Q: The target is a DUF86 domain-containing protein from Brevundimonas sp., possibly just one domain of it. The site is a mostly helical surface with an adjoining loop, and the binder is a nanobody.

Target sequence: MPFDRGDLDYFDSMIEAAERIFRYIGPMSEAEFINRMIVFDAVCLNLIRIGEAARFLSEAAKAALPETHWPDVVTLRNRIAHGYASLDARIIWLTATKDVPELATRISALMERPD

Starting nanobody: QVQLQESGGGLVMTGGSLRLSCAVSGRTSSLKNMAWFRQAPGKEREFVSGMMLLFEITYSADSVKDRFTISRDKTKNTVYLQMNSLKPEDTAVYYCAAIVSSDIASMRDPDAIDYWGQGTQVTVSS

The two are predicted to dock like this:
């Protein structure tokens, strides 16, 4: 509710990055995802984008979505970029298919974007 | 508390087309994903096509991806499966499926489906 224009732009950026993740993964299984290096890299890039946008959200915007563990979202960029060579692909898969859809749903509901 | 009712099945010639409908009623705001499955005699129920409702992003099994299209009419709470270039191997009972979880992998897993329709028979003859 108490959003400024900057917070709305960051939420929009997170939503756009989430949508790309869902389109890139498509119908693939975890096993297919792990072996599709281009898709894996594209998903990681968009997870970094989500983390970057979240770093700039105001405390008021974060408080509007209290179910989200914002420290994990905010540090997502550094965790991926810093540890890329040792990334656990299963964790990236679960993040992309379970956590990100949940986050996108919450943000869309807050911004009153049905569907 | 969600009800799914399929319609539009029937007999069609090879190369023909059909459009299946799934009317969705009840607490529809709880739904996050929708899917179509099919079951041929003697086979397991298999994923055909699905939709993440938030963005209306669609997914299709490889065997149908260039022939079948899932779509939605939000105003009628109805999901469709347009089936073109039908083949005898498409003969099956087709089921509408609905999922309350936002987990997008769940639409492919029959055990993760929260609501099933009754099914509609599609028969493709040569």
């Amino acid at each position: 509710m108490p959003f400024d224009r900057g917070d709305l732009d960051y939420f929009d950026s997170m939503i756009e990055a989430a949508e790309r993740i869902f389109r890139y993964i498509g119908p693939m299984s975890e096993a297919e995802f792990i072996n599709r290096m281009i898709v894996f890299d594209a998903v990681c890039l968009n997870l970094i984008r989500i983390g970057e946008a979240a770093r700039f959200l105001s405390e008021a915007a974060k408080a509007a979505l209290p179910e989200t563990h914002w420290p994990d979202v905010v540090t997502l960029r550094n965790r991926i970029a810093h540890g890329y060579a040792s990334l656990d692909a299963r964790i990236i898969w679960l993040t992309a298919t379970k956590d990100v859809p949940e986050l996108a749903t919450r943000i869309s509901a807050l911004m009153e974007r049905p569907d | 508390q969600v009800q799914l009712q399929e319609s539009g099945g029937g007999l069609v010639m090879t190369g023909g087309s059909l459009r299946l409908s799934c009317a969705v009623s009840g607490r529809t705001s709880s739904l996050k994903n929708m899917a179509w499955f099919r079951q041929a005699p003697g086979k397991e129920r298999e994923f055909v096509s699905g939709m993440m409702l938030l963005f209306e992003i669609t997914y299709s099994a490889d065997s149908v991806k260039d022939r079948f299209t899932i779509s939605r009419d939000k105003t009628k709470n109805t999901v469709y499966l347009q089936m073109n270039s039908l083949k005898p191997e498409d003969t099956a009972v087709y089921y509408c499926a609905a999922i309350v979880s936002s987990d997008i992998a769940s639409m492919r897993d029959p055990d993760a489906i929260d609501y099933w329709g009754q099914g509609t028979q599609v028969t493709v003859s040569s």

How do they meet?

A: All structures and binding effects here are computed predictions, not measurements. Numbering runs sequentially along each chain, without an antibody scheme. The binder's CDR2 residues M52, F55, I57 and Y59 gather around target F22, while CDR3 reaches target P27, T97 and P101.

Q: The starting design is the current lead, and every swap is in the binder. What does S102L in CDR3 do?

A: The modelled interaction gets weaker. Serine rests against target P101, whereas leucine meets E102 and T105, and binder K32 loses T105. The larger side chain may trade contacts more than add them in this setting.

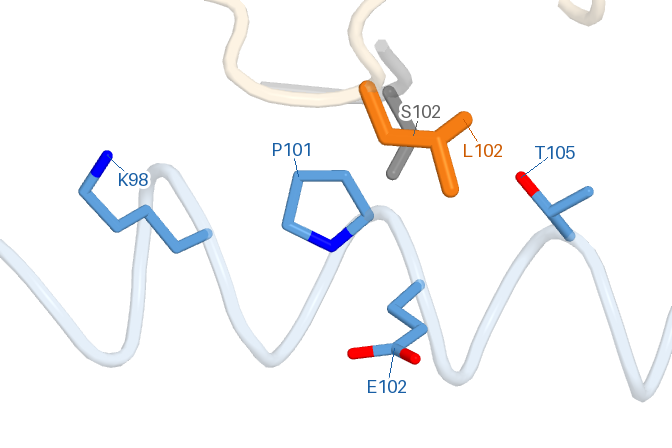
S102L near target P101, E102 and T105, with the old side chain gray, the new one orange and target residues blue. Dashes in these pictures mark polar contacts in a single prediction; the text follows the consensus of the predictions, so the two can differ.

Q: And S102L with D103E?

A: Predicted strength stays about the same. Binder D103 only grazes target T97, while the longer glutamate forms a salt bridge with K98. The pose shifts, however, and binder I104 loses its backbone hydrogen bond to T97. Gains and losses may cancel.

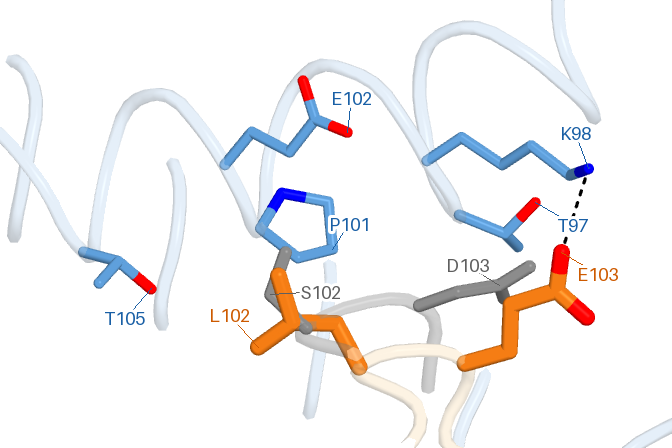
S102L and D103E near target T97, K98 and P101.

Q: What about S102L with R108P, also in CDR3?

A: This variant has a far weaker modelled interaction and no reliable pose. Binder R108 lies against target P27 and hydrogen-bonds to its backbone. Proline cannot donate that bond and constrains the loop. Since S102L alone keeps a pose, proline is the likelier cause.

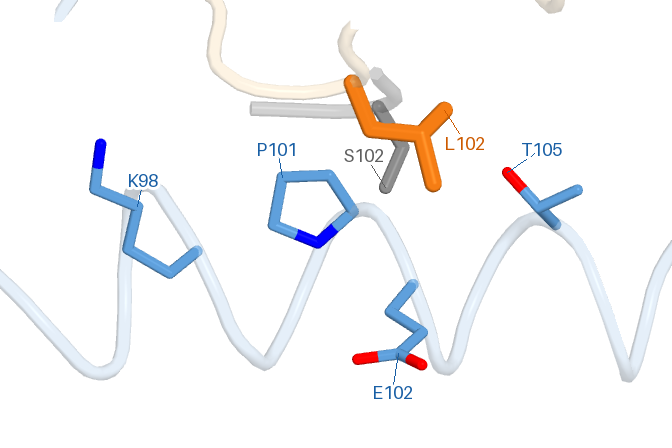
S102L near target P101, E102 and T105.

Q: How does D103T fare alone?

A: The modelled interaction weakens sharply, leaving no trustworthy placement. The aspartate's faint contact with target T97 does not explain this. Losing its charge near K98, or altering the loop's shape, might.

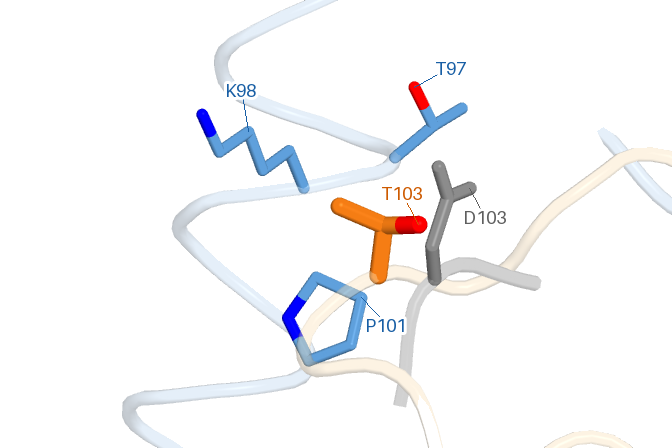
D103T near target T97, K98 and P101.

Q: What follows from M52K and I57Q in CDR2?

A: A weaker modelled interaction. Both original side chains touch target F22. Their polar replacements sit elsewhere in a different pose, with lysine against S108 and salt-bridged to E112, and glutamine against T105. Stripping nonpolar cover from F22 probably favors the move.

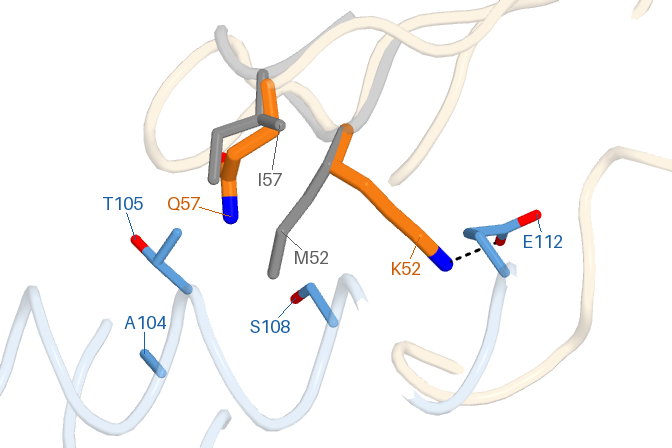
I57Q and M52K near target T105, S108 and E112, with the old binder laid onto the new pose.

Q: And L53S with F55I, in the same loop?

A: The predicted interaction is much weaker, with no dependable pose. Binder L53 has no lasting target contact, but F55 spans target I15, E19 and F22. Isoleucine may be too small to replace that ring, though the serine could also unsettle the loop.

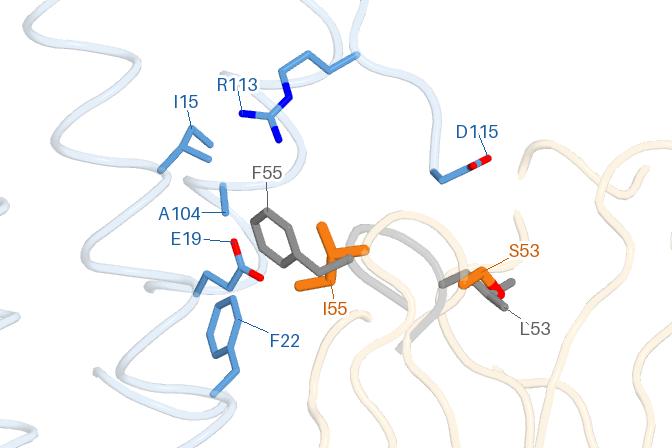
F55I and L53S near target I15, E19 and F22, with the variant laid onto the earlier design's pose.

Q: What happens with I57E and Y59I?

A: The modelled interaction gets far weaker. Glutamate keeps isoleucine's contacts with target F22 and R23 and forms a salt bridge with R23, but sits near the like-charged E19. At 59, isoleucine still touches G26 and P27 but lacks tyrosine's hydrogen bond to the F22 backbone. Binder F55 also leaves F22. Repulsion and these losses plausibly outweigh the bridge.

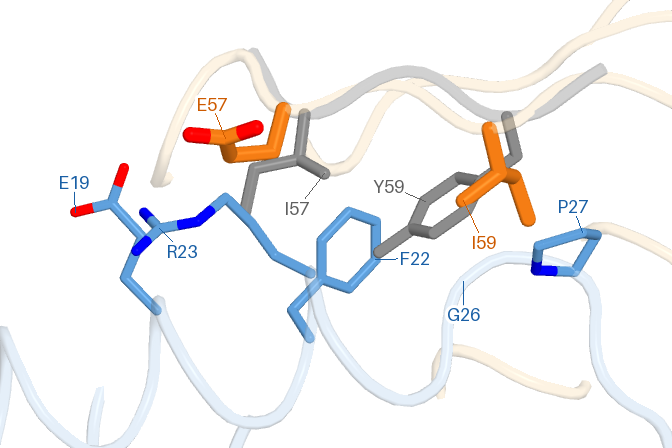
I57E and Y59I near target E19, F22, R23 and P27.

Q: How about M52W with I104Y?

A: Predicted binding weakens greatly, and no convincing pose emerges. Binder M52 and I104 both touch target F22, with I104 also against T97 and P101. Two bulky rings may overfill this space, though neither is tested alone.

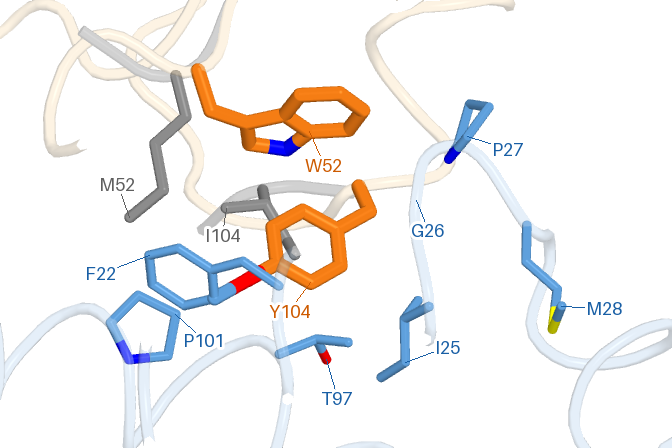
I104Y and M52W near target F22, T97 and P101.

Q: What do L53F and S102M do?

A: They weaken the modelled interaction. Position 53 still makes no stable target contact. Methionine keeps target P101 and adds E102 and T105, while binder K32 again loses T105. The contacts give no clear reason for the decline.

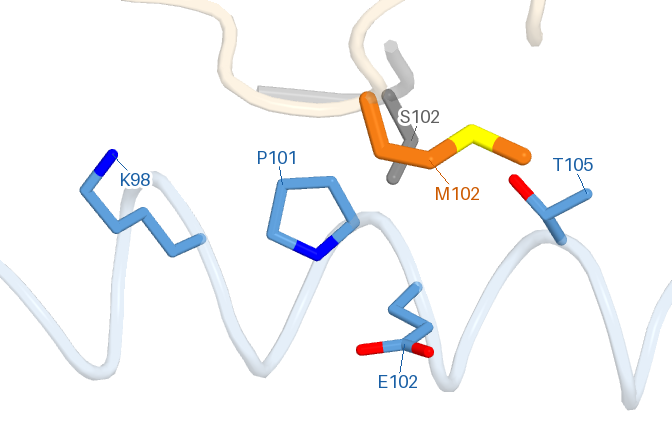
S102M near target P101, E102 and T105.

Q: And I57A with I104V?

A: The modelled interaction is far weaker, and the binder has no reliable placement. Both isoleucines lie against target F22, so shortening them together probably leaves gaps around its ring.

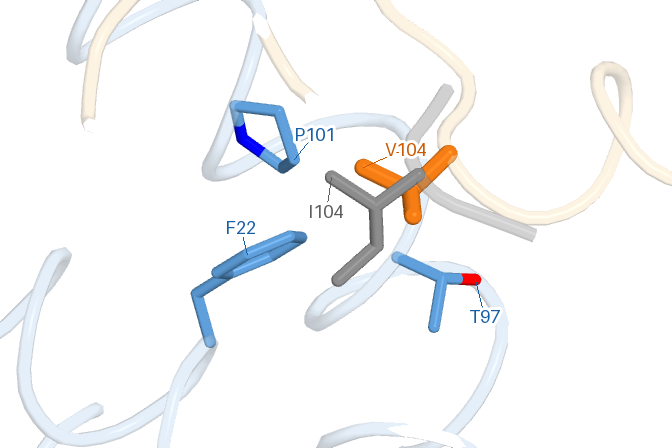
I104V near target F22, T97 and P101.

Q: What comes of V100E and I104L in CDR3?

A: The modelled interaction gets stronger, and this variant becomes the current lead. Neither residue at 100 contacts the target consistently. Leucine, like isoleucine, touches target F22 and P101 and keeps the backbone hydrogen bond to T97. Its different branching may fit better, but the glutamate could contribute indirectly.

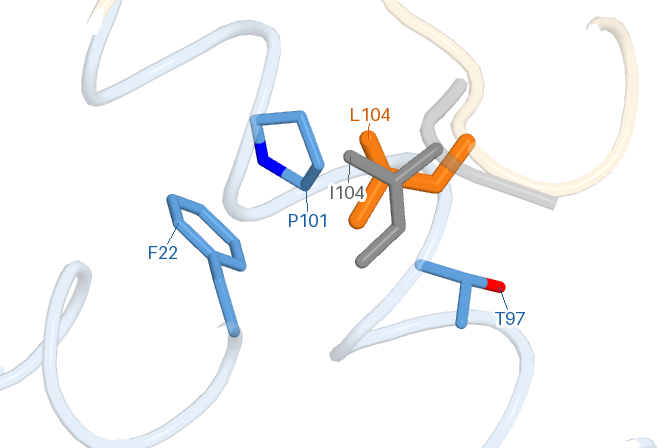
I104L near target F22, T97 and P101.

Q: On that background, what about L54I with S102L?

A: A stronger modelled interaction results, so both swaps carry forward. Binder position 54 moves from target A104 and S108 to T105, while F55 picks up A104 and S108. L102 keeps P101 and adds E102 and T105, which binder K32 again loses. Since S102L alone weakens the starting design's predicted binding, its effect seems to depend on the other swaps present.

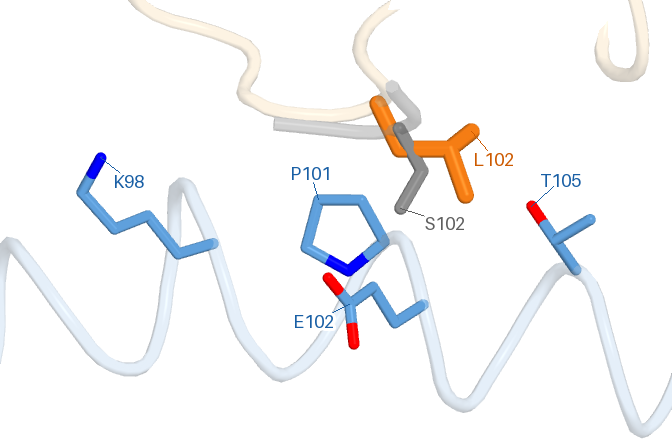
S102L near target P101, E102 and T105.

Q: What does L104F do?

A: It makes the modelled interaction much weaker. In the current lead, leucine touches target F22, G26 and T97. Phenylalanine adds I25 and P101, but the backbone hydrogen bond to T97 disappears, and binder F55 and L102 lose contact with S108 and T105, respectively. The ring probably pushes the loop out of place.

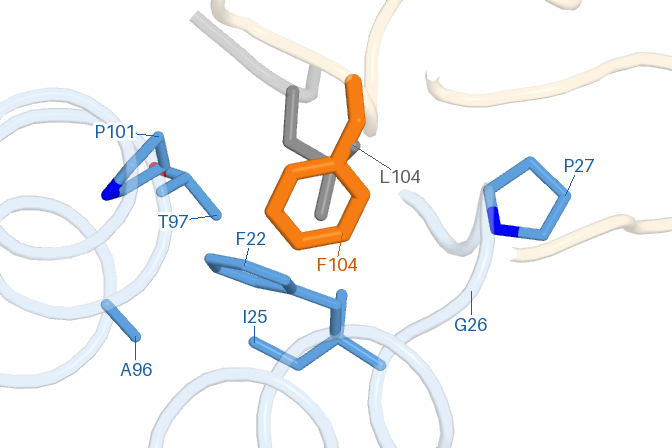
L104F near target F22, I25, T97 and P101.

Q: And F55S with R108S?

A: Predicted binding gets far weaker, without a credible pose. In the current lead, F55 covers target I15, E19, F22, A104 and S108, while R108 touches P27 and forms a salt bridge with E32. Serine supplies neither the broad surface nor the charge, so either loss could matter.

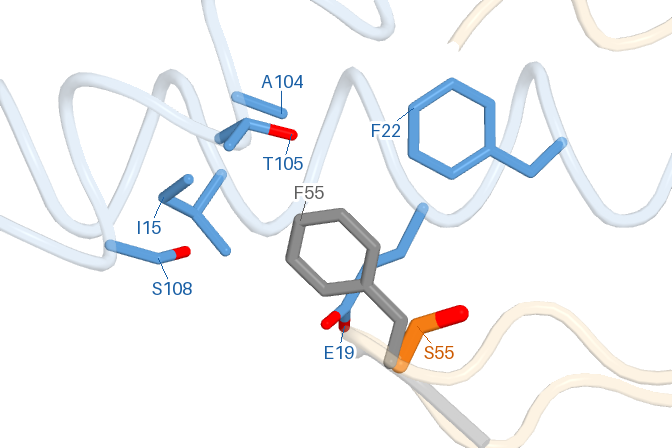
F55S near target I15, E19, F22 and A104.

Q: How does I54K fare?

A: The modelled interaction strengthens, making this variant the current lead. Isoleucine rests on target T105, whereas the long, positively charged lysine reaches E112 and forms a salt bridge. That pairing likely explains the gain, even though binder F55 loses target S108.

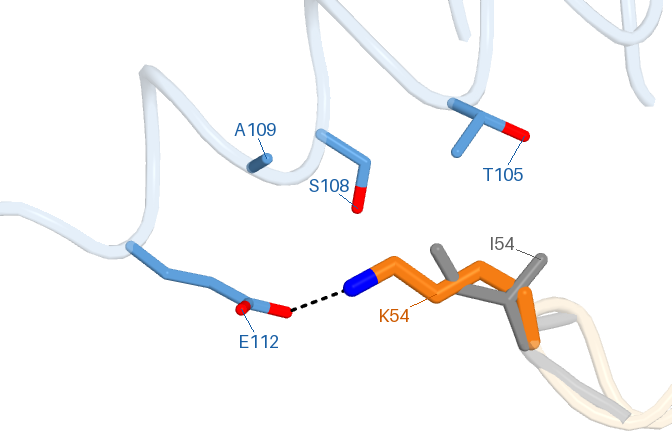
I54K near target T105, S108 and E112.

Q: What about K54H with L104S?

A: The modelled interaction becomes much weaker. Histidine touches and hydrogen-bonds to target S108 but gives up the E112 salt bridge. Serine keeps the backbone bond to T97 yet loses leucine's packing against F22, G26 and T97, and binder M107 leaves P27. Both swaps may contribute.

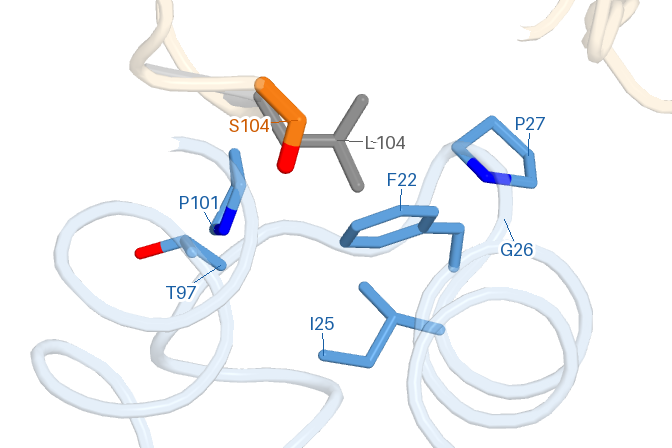
L104S near target F22, G26, T97 and P101.

Q: Which design is best overall?

A: The one carrying L54K, V100E, S102L and I104L relative to the start. Its modelled interaction is far stronger than the starting design's, and its interface is confidently predicted.

Final sequence: QVQLQESGGGLVMTGGSLRLSCAVSGRTSSLKNMAWFRQAPGKEREFVSGMMLKFEITYSADSVKDRFTISRDKTKNTVYLQMNSLKPEDTAVYYCAAIESLDLASMRDPDAIDYWGQGTQVTVSS

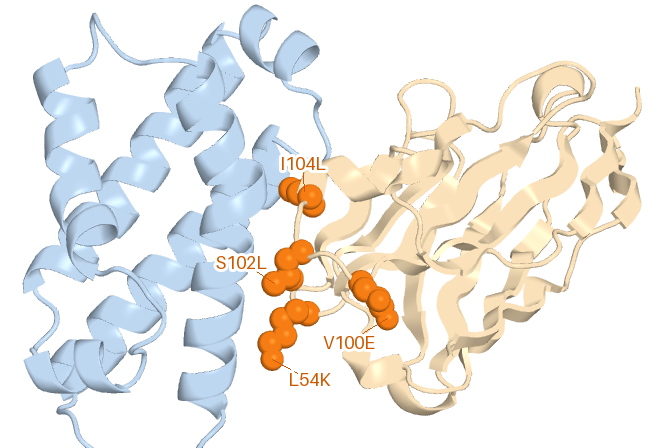
The whole final complex, with the target pale blue, the binder pale orange and side chains that differ from the start as orange spheres.

Q: What does this target want from a binder?

A: The predictions favor nonpolar cover around target F22 from binder M52, F55, I57 and L104, with Y59 hydrogen-bonding to the F22 backbone. Position 104 suits a medium-sized aliphatic side chain that packs while preserving the backbone bond to T97. Around this core they favor complementary charges: binder K54 with target E112, D103 with K98, and R108 with E32. Leucine at 102 fits along target P101, E102 and T105, but its value depends on context.

The predictions disfavor phenylalanine at 104 and threonine at 103. Less certainly, because these swaps come in pairs, they argue against shrinking 55 or 104, putting polar side chains at 52 or 57, and replacing Y59 or R108. An added salt bridge or extra packing is a poor trade when it disturbs the fit around target F22 and T97.